Student: This site on a bacterial DUF7000 domain-containing protein mixes exposed tyrosines with positive and negative side chains. How can a nanobody cover the rings while satisfying both kinds of charge?

The target is: MKTLNEQIESYTQQLRRGEIQIAYKGILAFMGKLRAAFIKKYPHYDVSNIYPGYLDMSYFSLSTKSLKDQGLKIAIVYLHEKGSFEGWLSARNRDIARNYKLVLNNLSDEINIFHDQDNQDAIMECILIDTPDFEDQAQLINVIDQRVEKFVAAIINH

The starting nanobody is: QVQLVESGGGLVQAGGSLRLSCTASGRDFDKYSVAWFRQAPGKERDRVSAISADGSQTWYHDSVKGRFTISRDNAKNTVYLQMNSLKPEDTAVYYCAADGRRLVDFLDDFDYWGQGTQVTVSS

Folding the sequences together gives this model.
């Protein structure tokens, strides 16, 4: 196994290339644009600040009136190690989560809906985009928005 | 598995400052997210602030943004809430709570709770 000193040296060497800093800043800047687009399109939604994280995940949350009434929230998550965007359905507490897991299991066969058993933060996950193209950010926003709308609609209409 | 003890509460005049501490017993405190809640007499318990296990993400209720700062020292198994510019409306029993989940800005049912510490802000 590598020592901490070896891990830090590898970290330092990769940072000297400059590519990590550009990529991280670009991903977070895109998430800022995405968040702003959701605020503009859904003025009655509660949209959180961006939580940048430490290269594991970066996310923000949204909550519609219907989701709030049921104790639910959607997180829009960029998973840095996967290079993909996911939507996570989360519950305010474990009683709500348990009730919705039983009801929502039938939705797992639609629109890239799944559940990672190791993810305690989500009742279910939706793949928003597997291989995002950050060179066409307007289209990337449009695809994510459409997938989030379908995910929310599936949850509300179950 | 985890026991939490709050300290640092007390009586303070408006405009003053207090620092609350939440000290955990047991191993692996660095795997738990921590939140501060408060409950005033006759009111429901409200989330005040939260911090992720590694400290990478923090959350603040709008009523305390800019006045309160949450931080953690995992070497001491301690989470702090620095409360500045205190107002009489901040009077409450303050509880720390810990949980293994990461999306801390939403939860109201943490697995572990402290007993609470009284904060009273006089006008």
């Amino acid at each position: 196994m590598k020592t901490l000193n070896e891990q830090i040296e590898s970290y330092t060497q990769q940072l000297r290339r400059g590519e990590i800093q550009i990529a991280y800043k670009g991903i977070l800047a895109f998430m800022g644009k995405l968040r702003a687009a959701f605020i503009k399109k859904y003025p009655h939604y509660d949209v959180s600040n961006i939580y940048p994280g430490y290269l594991d995940m970066s996310y923000f949350s949204l909550s519609t009136k219907s989701l709030k009434d049921q104790g639910l929230k959607i997180a829009i998550v960029y998973l840095h190690e996967k290079g993909s965007f996911e939507g996570w359905l989360s519950a305010r507490n474990r009683d709500i989560a348990r009730n919705y897991k039983l009801v929502l299991n039938n939705l797992s066969d639609e629109i890239n809906i799944f559940h990672d058993q190791d993810n305690q933060d989500a009742i279910m996950e939706c793949i928003l985009i597997d291989t995002p193209d950050f060179e066409d950010q307007a289209q990337l926003i449009n695809v994510i928005d459409q997938r989030v709308e379908k995910f929310v609609a599936a949850i509300i209409n179950h | 598995q985890v026991q939490l003890v709050e300290s640092g509460g007390g009586l303070v005049q408006a405009g003053g400052s207090l620092r609350l501490s939440c000290t955990a017993s047991g191993r692996d405190f660095d795997k738990y997210s921590v939140a501060w809640f408060r409950q005033a007499p006759g009111k429901e318990r409200d989330r005040v602030s939260a911090i992720s296990a590694d400290g990478s993400q923090t959350w603040y209720h709008d009523s305390v943004k800019g006045r309160f700062t949450i931080s953690r020292d995992n070497a001491k198994n301690t989470v702090y809430l620095q409360m500045n510019s205190l107002k009489p409306e901040d009077t409450a029993v303050y509880y720390c709570a810990a949980d293994g989940r990461r999306l801390v800005d939403f939860l109201d049912d943490f697995d572990y709770w402290g007993q609470g510490t009284q904060v009273t802000v006089s006008s």

Tutor: We can explore that through swaps, comparing each variant with the template, the best design so far. Every structure and binding effect here is a computational prediction, with no experimental measurement behind it. Numbering is sequential along each chain, without an antibody scheme.

Student: What about S56K+D108E? In CDR2, S56 rests against target Y54. In CDR3, D108 pairs with target R92 through backbone and charge, and hydrogen-bonds to N93.

Tutor: That underperforms in silico. The Y54 and R92 contacts survive, but the N93 bond goes, as does one between binder Q57 and target Y59. Either swap could be responsible.

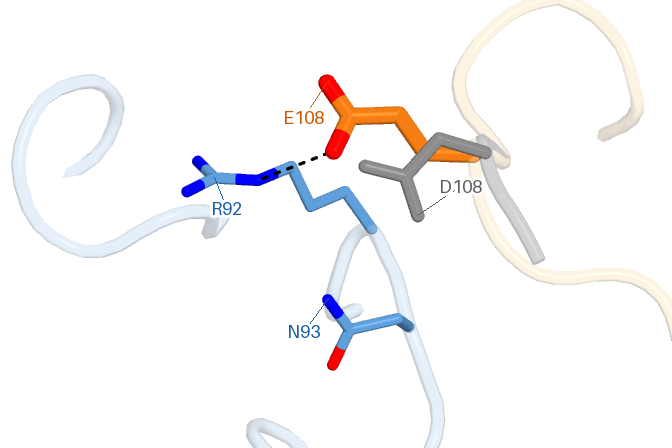
D108E beside target R92 and N93, with the old side chain gray, the new one orange and target residues blue. Dashes in these pictures mark polar contacts in a single prediction; the text goes by what most predictions agree on, which may be fewer bonds.

Student: And D108G, removing that side chain from beside target R92 and N93?

Tutor: It underperforms badly, with no reliable binding pose predicted. Glycine gives up the charge and may also loosen the backbone that pairs with R92.

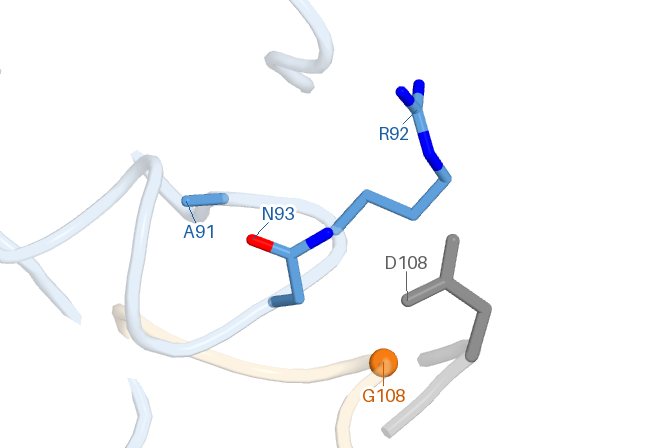
D108G overlaid on the template's pose, near target A91, R92 and N93.

Student: R102 in CDR3 lies against target M57, hydrogen-bonds to N119, and holds D121 by backbone and salt bridge. What does R102M do?

Tutor: The variant falls far below the template, and its placement is uncertain. Methionine is long and flexible too, so arginine's charged, hydrogen-bonding tip is probably what matters.

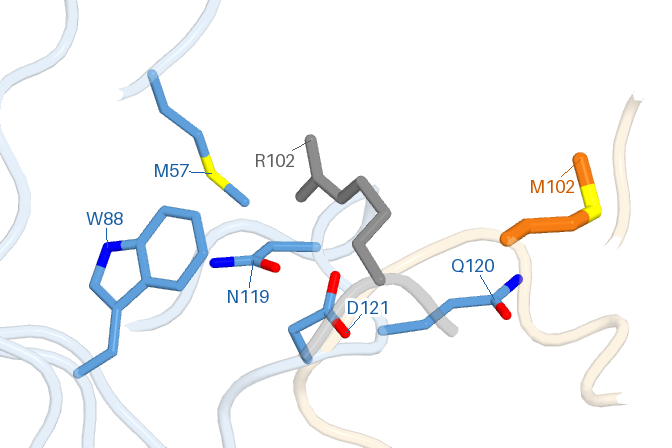
R102M overlaid on the template's pose, near target M57, N119 and D121.

Student: D111, also in CDR3, forms a salt bridge with R94 in a target helix. How does D111L fare?

Tutor: About level with the template, which stays. Leucine leans against R94 instead, so this particular salt bridge seems dispensable.

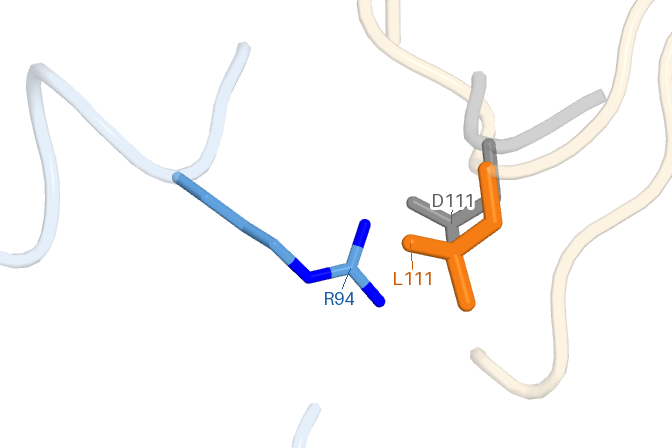
D111L beside target R94.

Student: CDR3's D99 also pairs with target R94. What about changing both acids, with D99N+D111Y?

Tutor: That underperforms by a wide margin and yields no trustworthy pose. R94 may need an acidic partner, though tyrosine's bulk could also be the trouble.

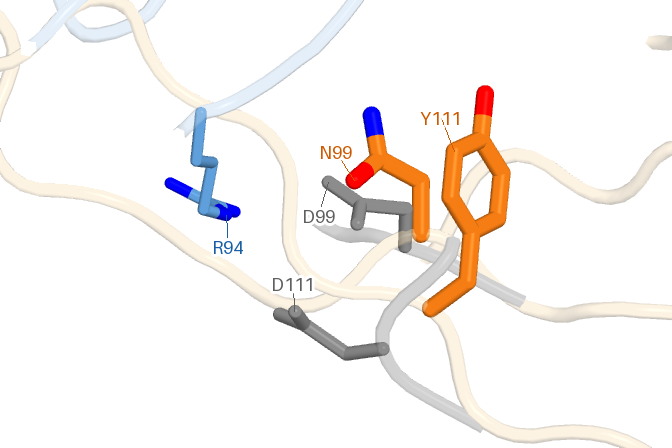
D99N+D111Y overlaid on the template's pose, near target R94.

Student: T58 in CDR2 only grazes target Y51. What does T58L change?

Tutor: Essentially nothing. Leucine is just as marginal a contact, so the template stands.

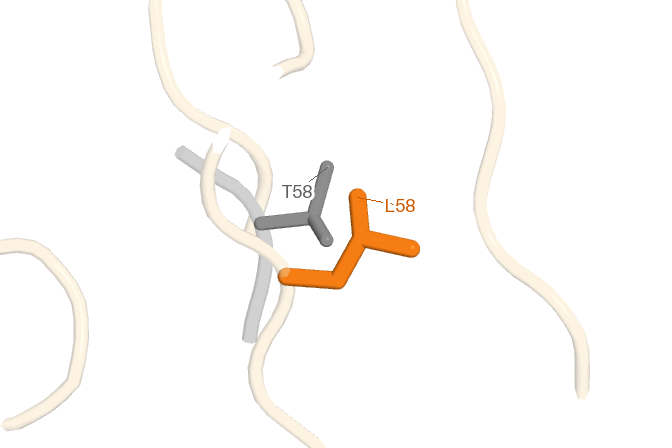
T58L, with no target residue close enough to draw.

Student: Its neighbor Q57 sits against target Y51 and hydrogen-bonds to Y59. What happens with Q57G?

Tutor: It outperforms in silico and becomes the template. Glycine only brushes Y51, while binder R102 gains contact with target W88. Removing glutamine may let the loops settle differently, but the contacts don't really explain the gain.

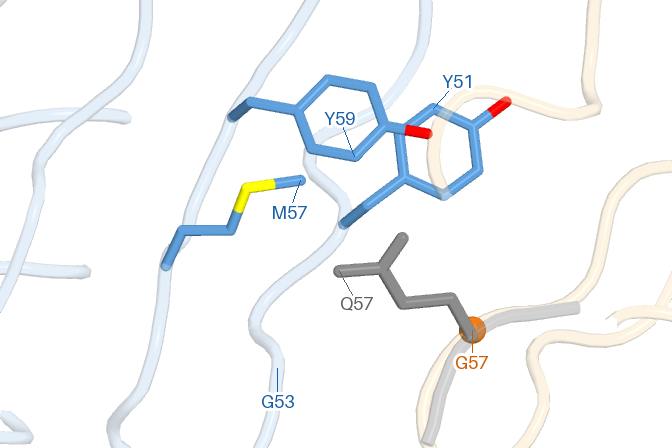
Q57G near target Y51, M57 and Y59.

Student: Consider V104M+D111Y. V104 in CDR3 skims target Y59, and D111 has its bridge to R94.

Tutor: The pair underperforms severely, leaving no dependable pose. Both variants containing D111Y do poorly, which casts suspicion on it, but it never appears alone, and methionine might crowd Y59.

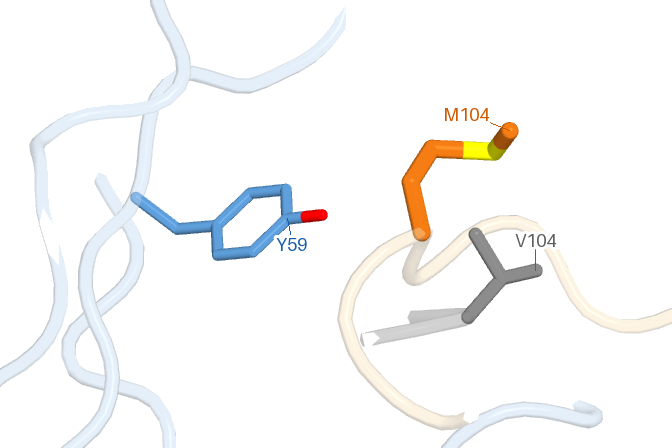
V104M beside target Y59.

Student: How about A53P+G100T+F106V? Neither A53 in CDR2 nor G100 in CDR3 contacts the target steadily, while F106 spreads over target G71, L72, K73, A91 and R92.

Tutor: Together they outperform the template, and all three carry forward. P53 stays out of contact, T100 hydrogen-bonds to target Q120, and V106 nestles against K73 and S90. Binder D105 gains hydrogen bonds to target Y59, S61 and K73, although R102 loses W88 and N119, and D108 loses N93. Perhaps the smaller valine lets the loop sit closer, but no single swap can take the credit.

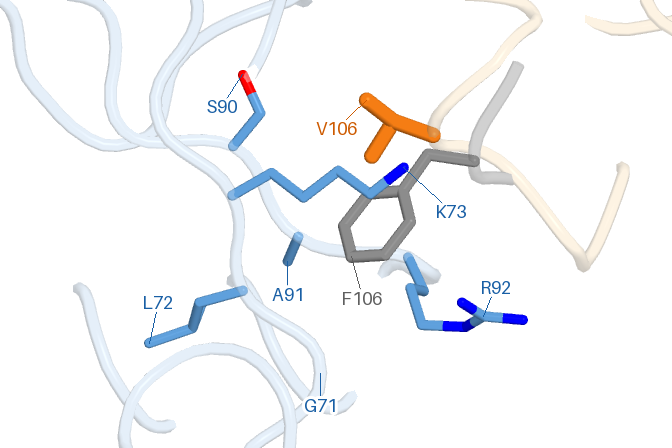
F106V near target K73, S90, A91 and R92.

Student: Besides those bonds, D105 touches target Y51 and forms a salt bridge with K73. What about D105N?

Tutor: The amide underperforms. It keeps Y51, S61 and the backbone bond to K73, and adds a bond to S48, but loses Y59 and the salt bridge. Since the shapes are so similar, the charge is the likely difference.

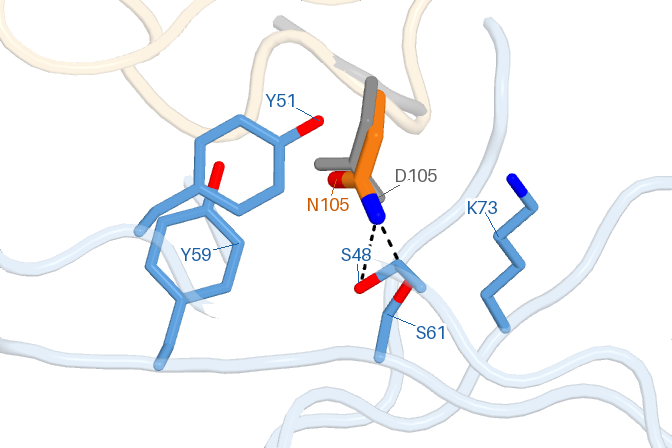
D105N among target S48, Y51, Y59, S61 and K73.

Student: L103 in CDR3 rests on target Y59 and D121, and its backbone bonds to D121. How does L103F compare?

Tutor: It underperforms heavily. The ring reaches further, to target M57, A75, W88 and S90, yet the D121 backbone bond disappears, and binder D105 loses Y51, Y59 and S61. A rigid ring may wedge the loop out of position, outweighing the added contacts.

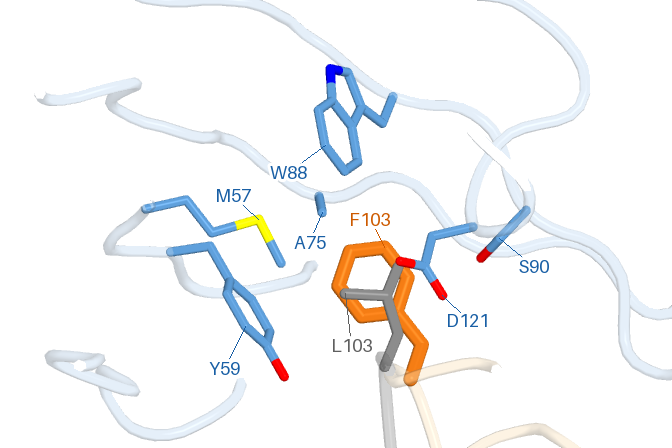
L103F among target M57, Y59, A75, W88, S90 and D121.

Student: What if D99L replaces that partner of target R94, leaving D111 in place?

Tutor: The result is far below the template, with no convincing pose. Leucine is tolerated at binder position 111, so D99 appears to be the more important acid, for R94 or for the loop's shape.

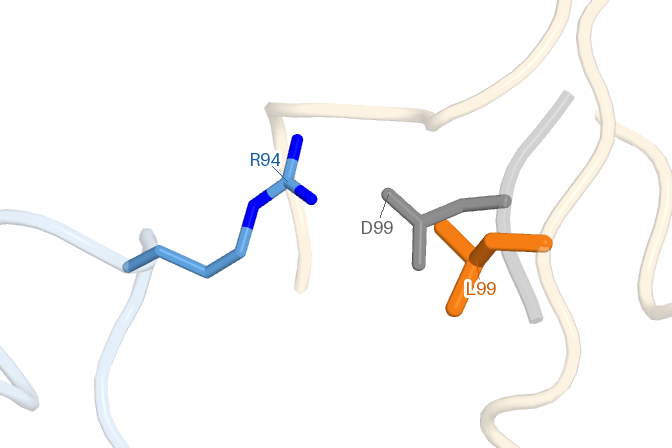
D99L overlaid on the template's pose, near target R94.

Student: And T58S+R101S? T58 is at the fringe of target Y51. R101 in CDR3 lies against Q120 and R94, close to R94's like charge.

Tutor: It's roughly a tie, so neither is kept. S58 remains peripheral, S101 hydrogen-bonds to target D121, and binder R102 regains W88 and N119. However, T100 loses its bond to Q120 and D108 its salt bridge to R92, so gains and losses may cancel.

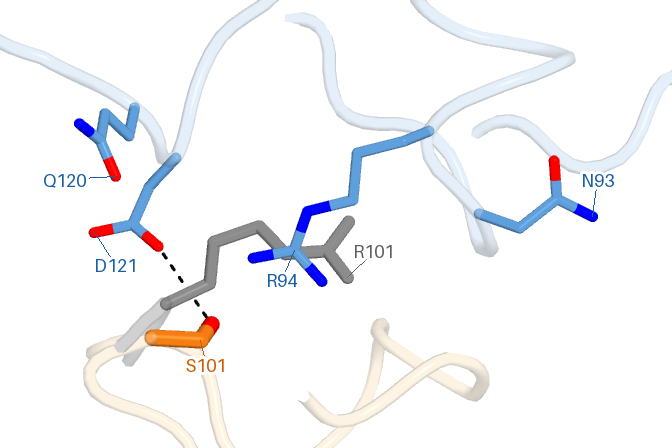
R101S near target R94, Q120 and D121.

Student: What does L103R do to the leucine's spot against target Y59 and D121?

Tutor: Performance is about unchanged, and leucine stays. Arginine touches both residues, reaches A75, and hydrogen-bonds to S61 and S90. CDR2 adds bonds too, while binder D105 loses its bond to Y59. Size alone therefore seems not to be phenylalanine's problem, since a long, flexible chain fits.

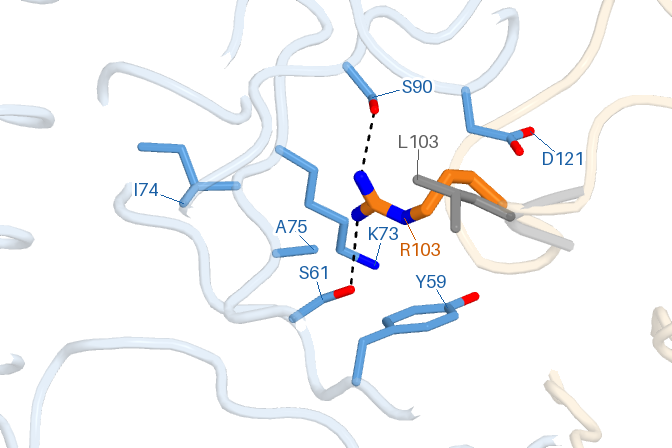
L103R among target Y59, S61, A75, S90 and D121.

Student: Binder W59 in CDR2 hardly meets target Y51. What about W59L?

Tutor: It neither outperforms nor underperforms, and isn't kept. Leucine is similarly remote from Y51, suggesting the large ring contributes little there.

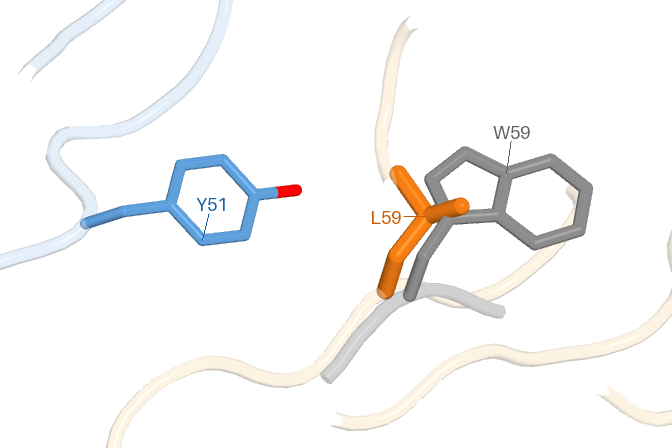
W59L near target Y51.

Student: And T58L on the current template, where T58 still just skirts target Y51?

Tutor: Again there is no real difference, so threonine remains. Leucine finds no further contact with the target.

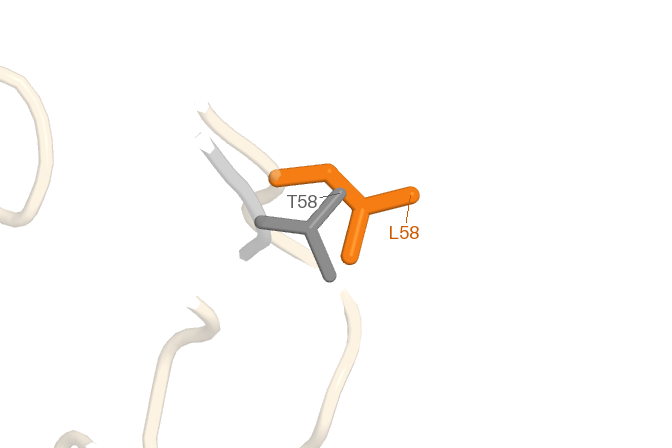
T58L, with no target residue within drawing range.

Student: How does D54S+L107Y fare? Binder D54 in CDR2 rests on target Y54, near the like charge of target D56. L107 in CDR3 lightly touches A91 and R92.

Tutor: This variant outperforms the template and replaces it. S54 keeps the Y54 contact without the charge, and Y107 hydrogen-bonds to target D121. Binder R102 regains N119 and D109 bonds to R94's backbone, though D105 loses its Y59 bond, and V106 and D108 lose some packing. Less repulsion, the new bond to D121, or both could explain the gain.

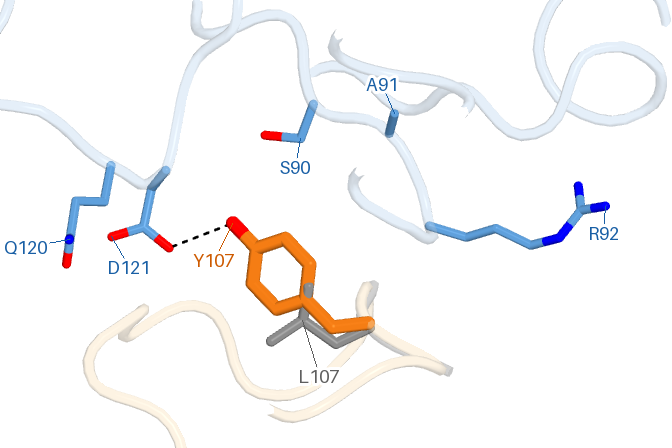
L107Y near target A91, R92 and D121.

Student: Which design is best overall?

Tutor: That one, carrying A53P+D54S+Q57G+G100T+F106V+L107Y. It far outperforms the start in silico, with a confidently predicted interface.

Its sequence is: QVQLVESGGGLVQAGGSLRLSCTASGRDFDKYSVAWFRQAPGKERDRVSAISPSGSGTWYHDSVKGRFTISRDNAKNTVYLQMNSLKPEDTAVYYCAADTRRLVDVYDDFDYWGQGTQVTVSS

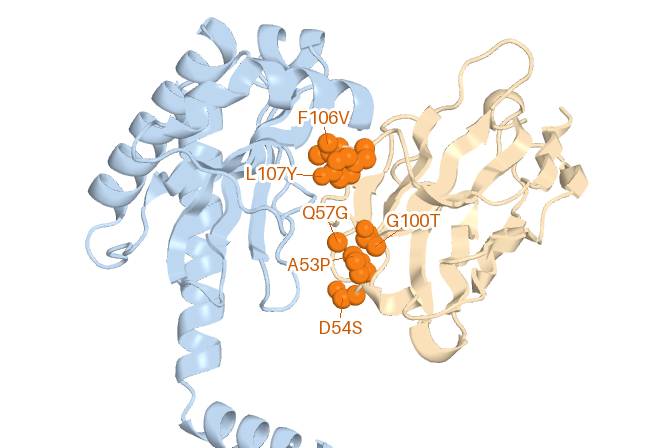
The final complex, with the target pale blue, the binder pale orange and side chains that differ from the start as orange spheres.

Student: So what does this target want from a binder?

Tutor: The predictions favor a CDR3 with precisely placed charges: D99 facing target R94, R102 facing D121, and D105 facing K73. They also favor aspartate at binder position 108, whose backbone pairs with target R92, and leucine or flexible arginine at 103, against target Y59.

In CDR2, they prefer glycine to glutamine at 57, while 58 and 59 tolerate the swaps tried. Binder S54, T100, V106 and Y107 suit the modelled interface, but they arrive in groups, as does P53, so their individual value is unknown.

The predictions argue against neutralizing binder positions 99, 102 or 105, placing glycine at 108 or phenylalanine at 103, and, less certainly, putting tyrosine at 111. Extra contacts appear to be a poor trade when they disturb the loop's existing hydrogen bonds.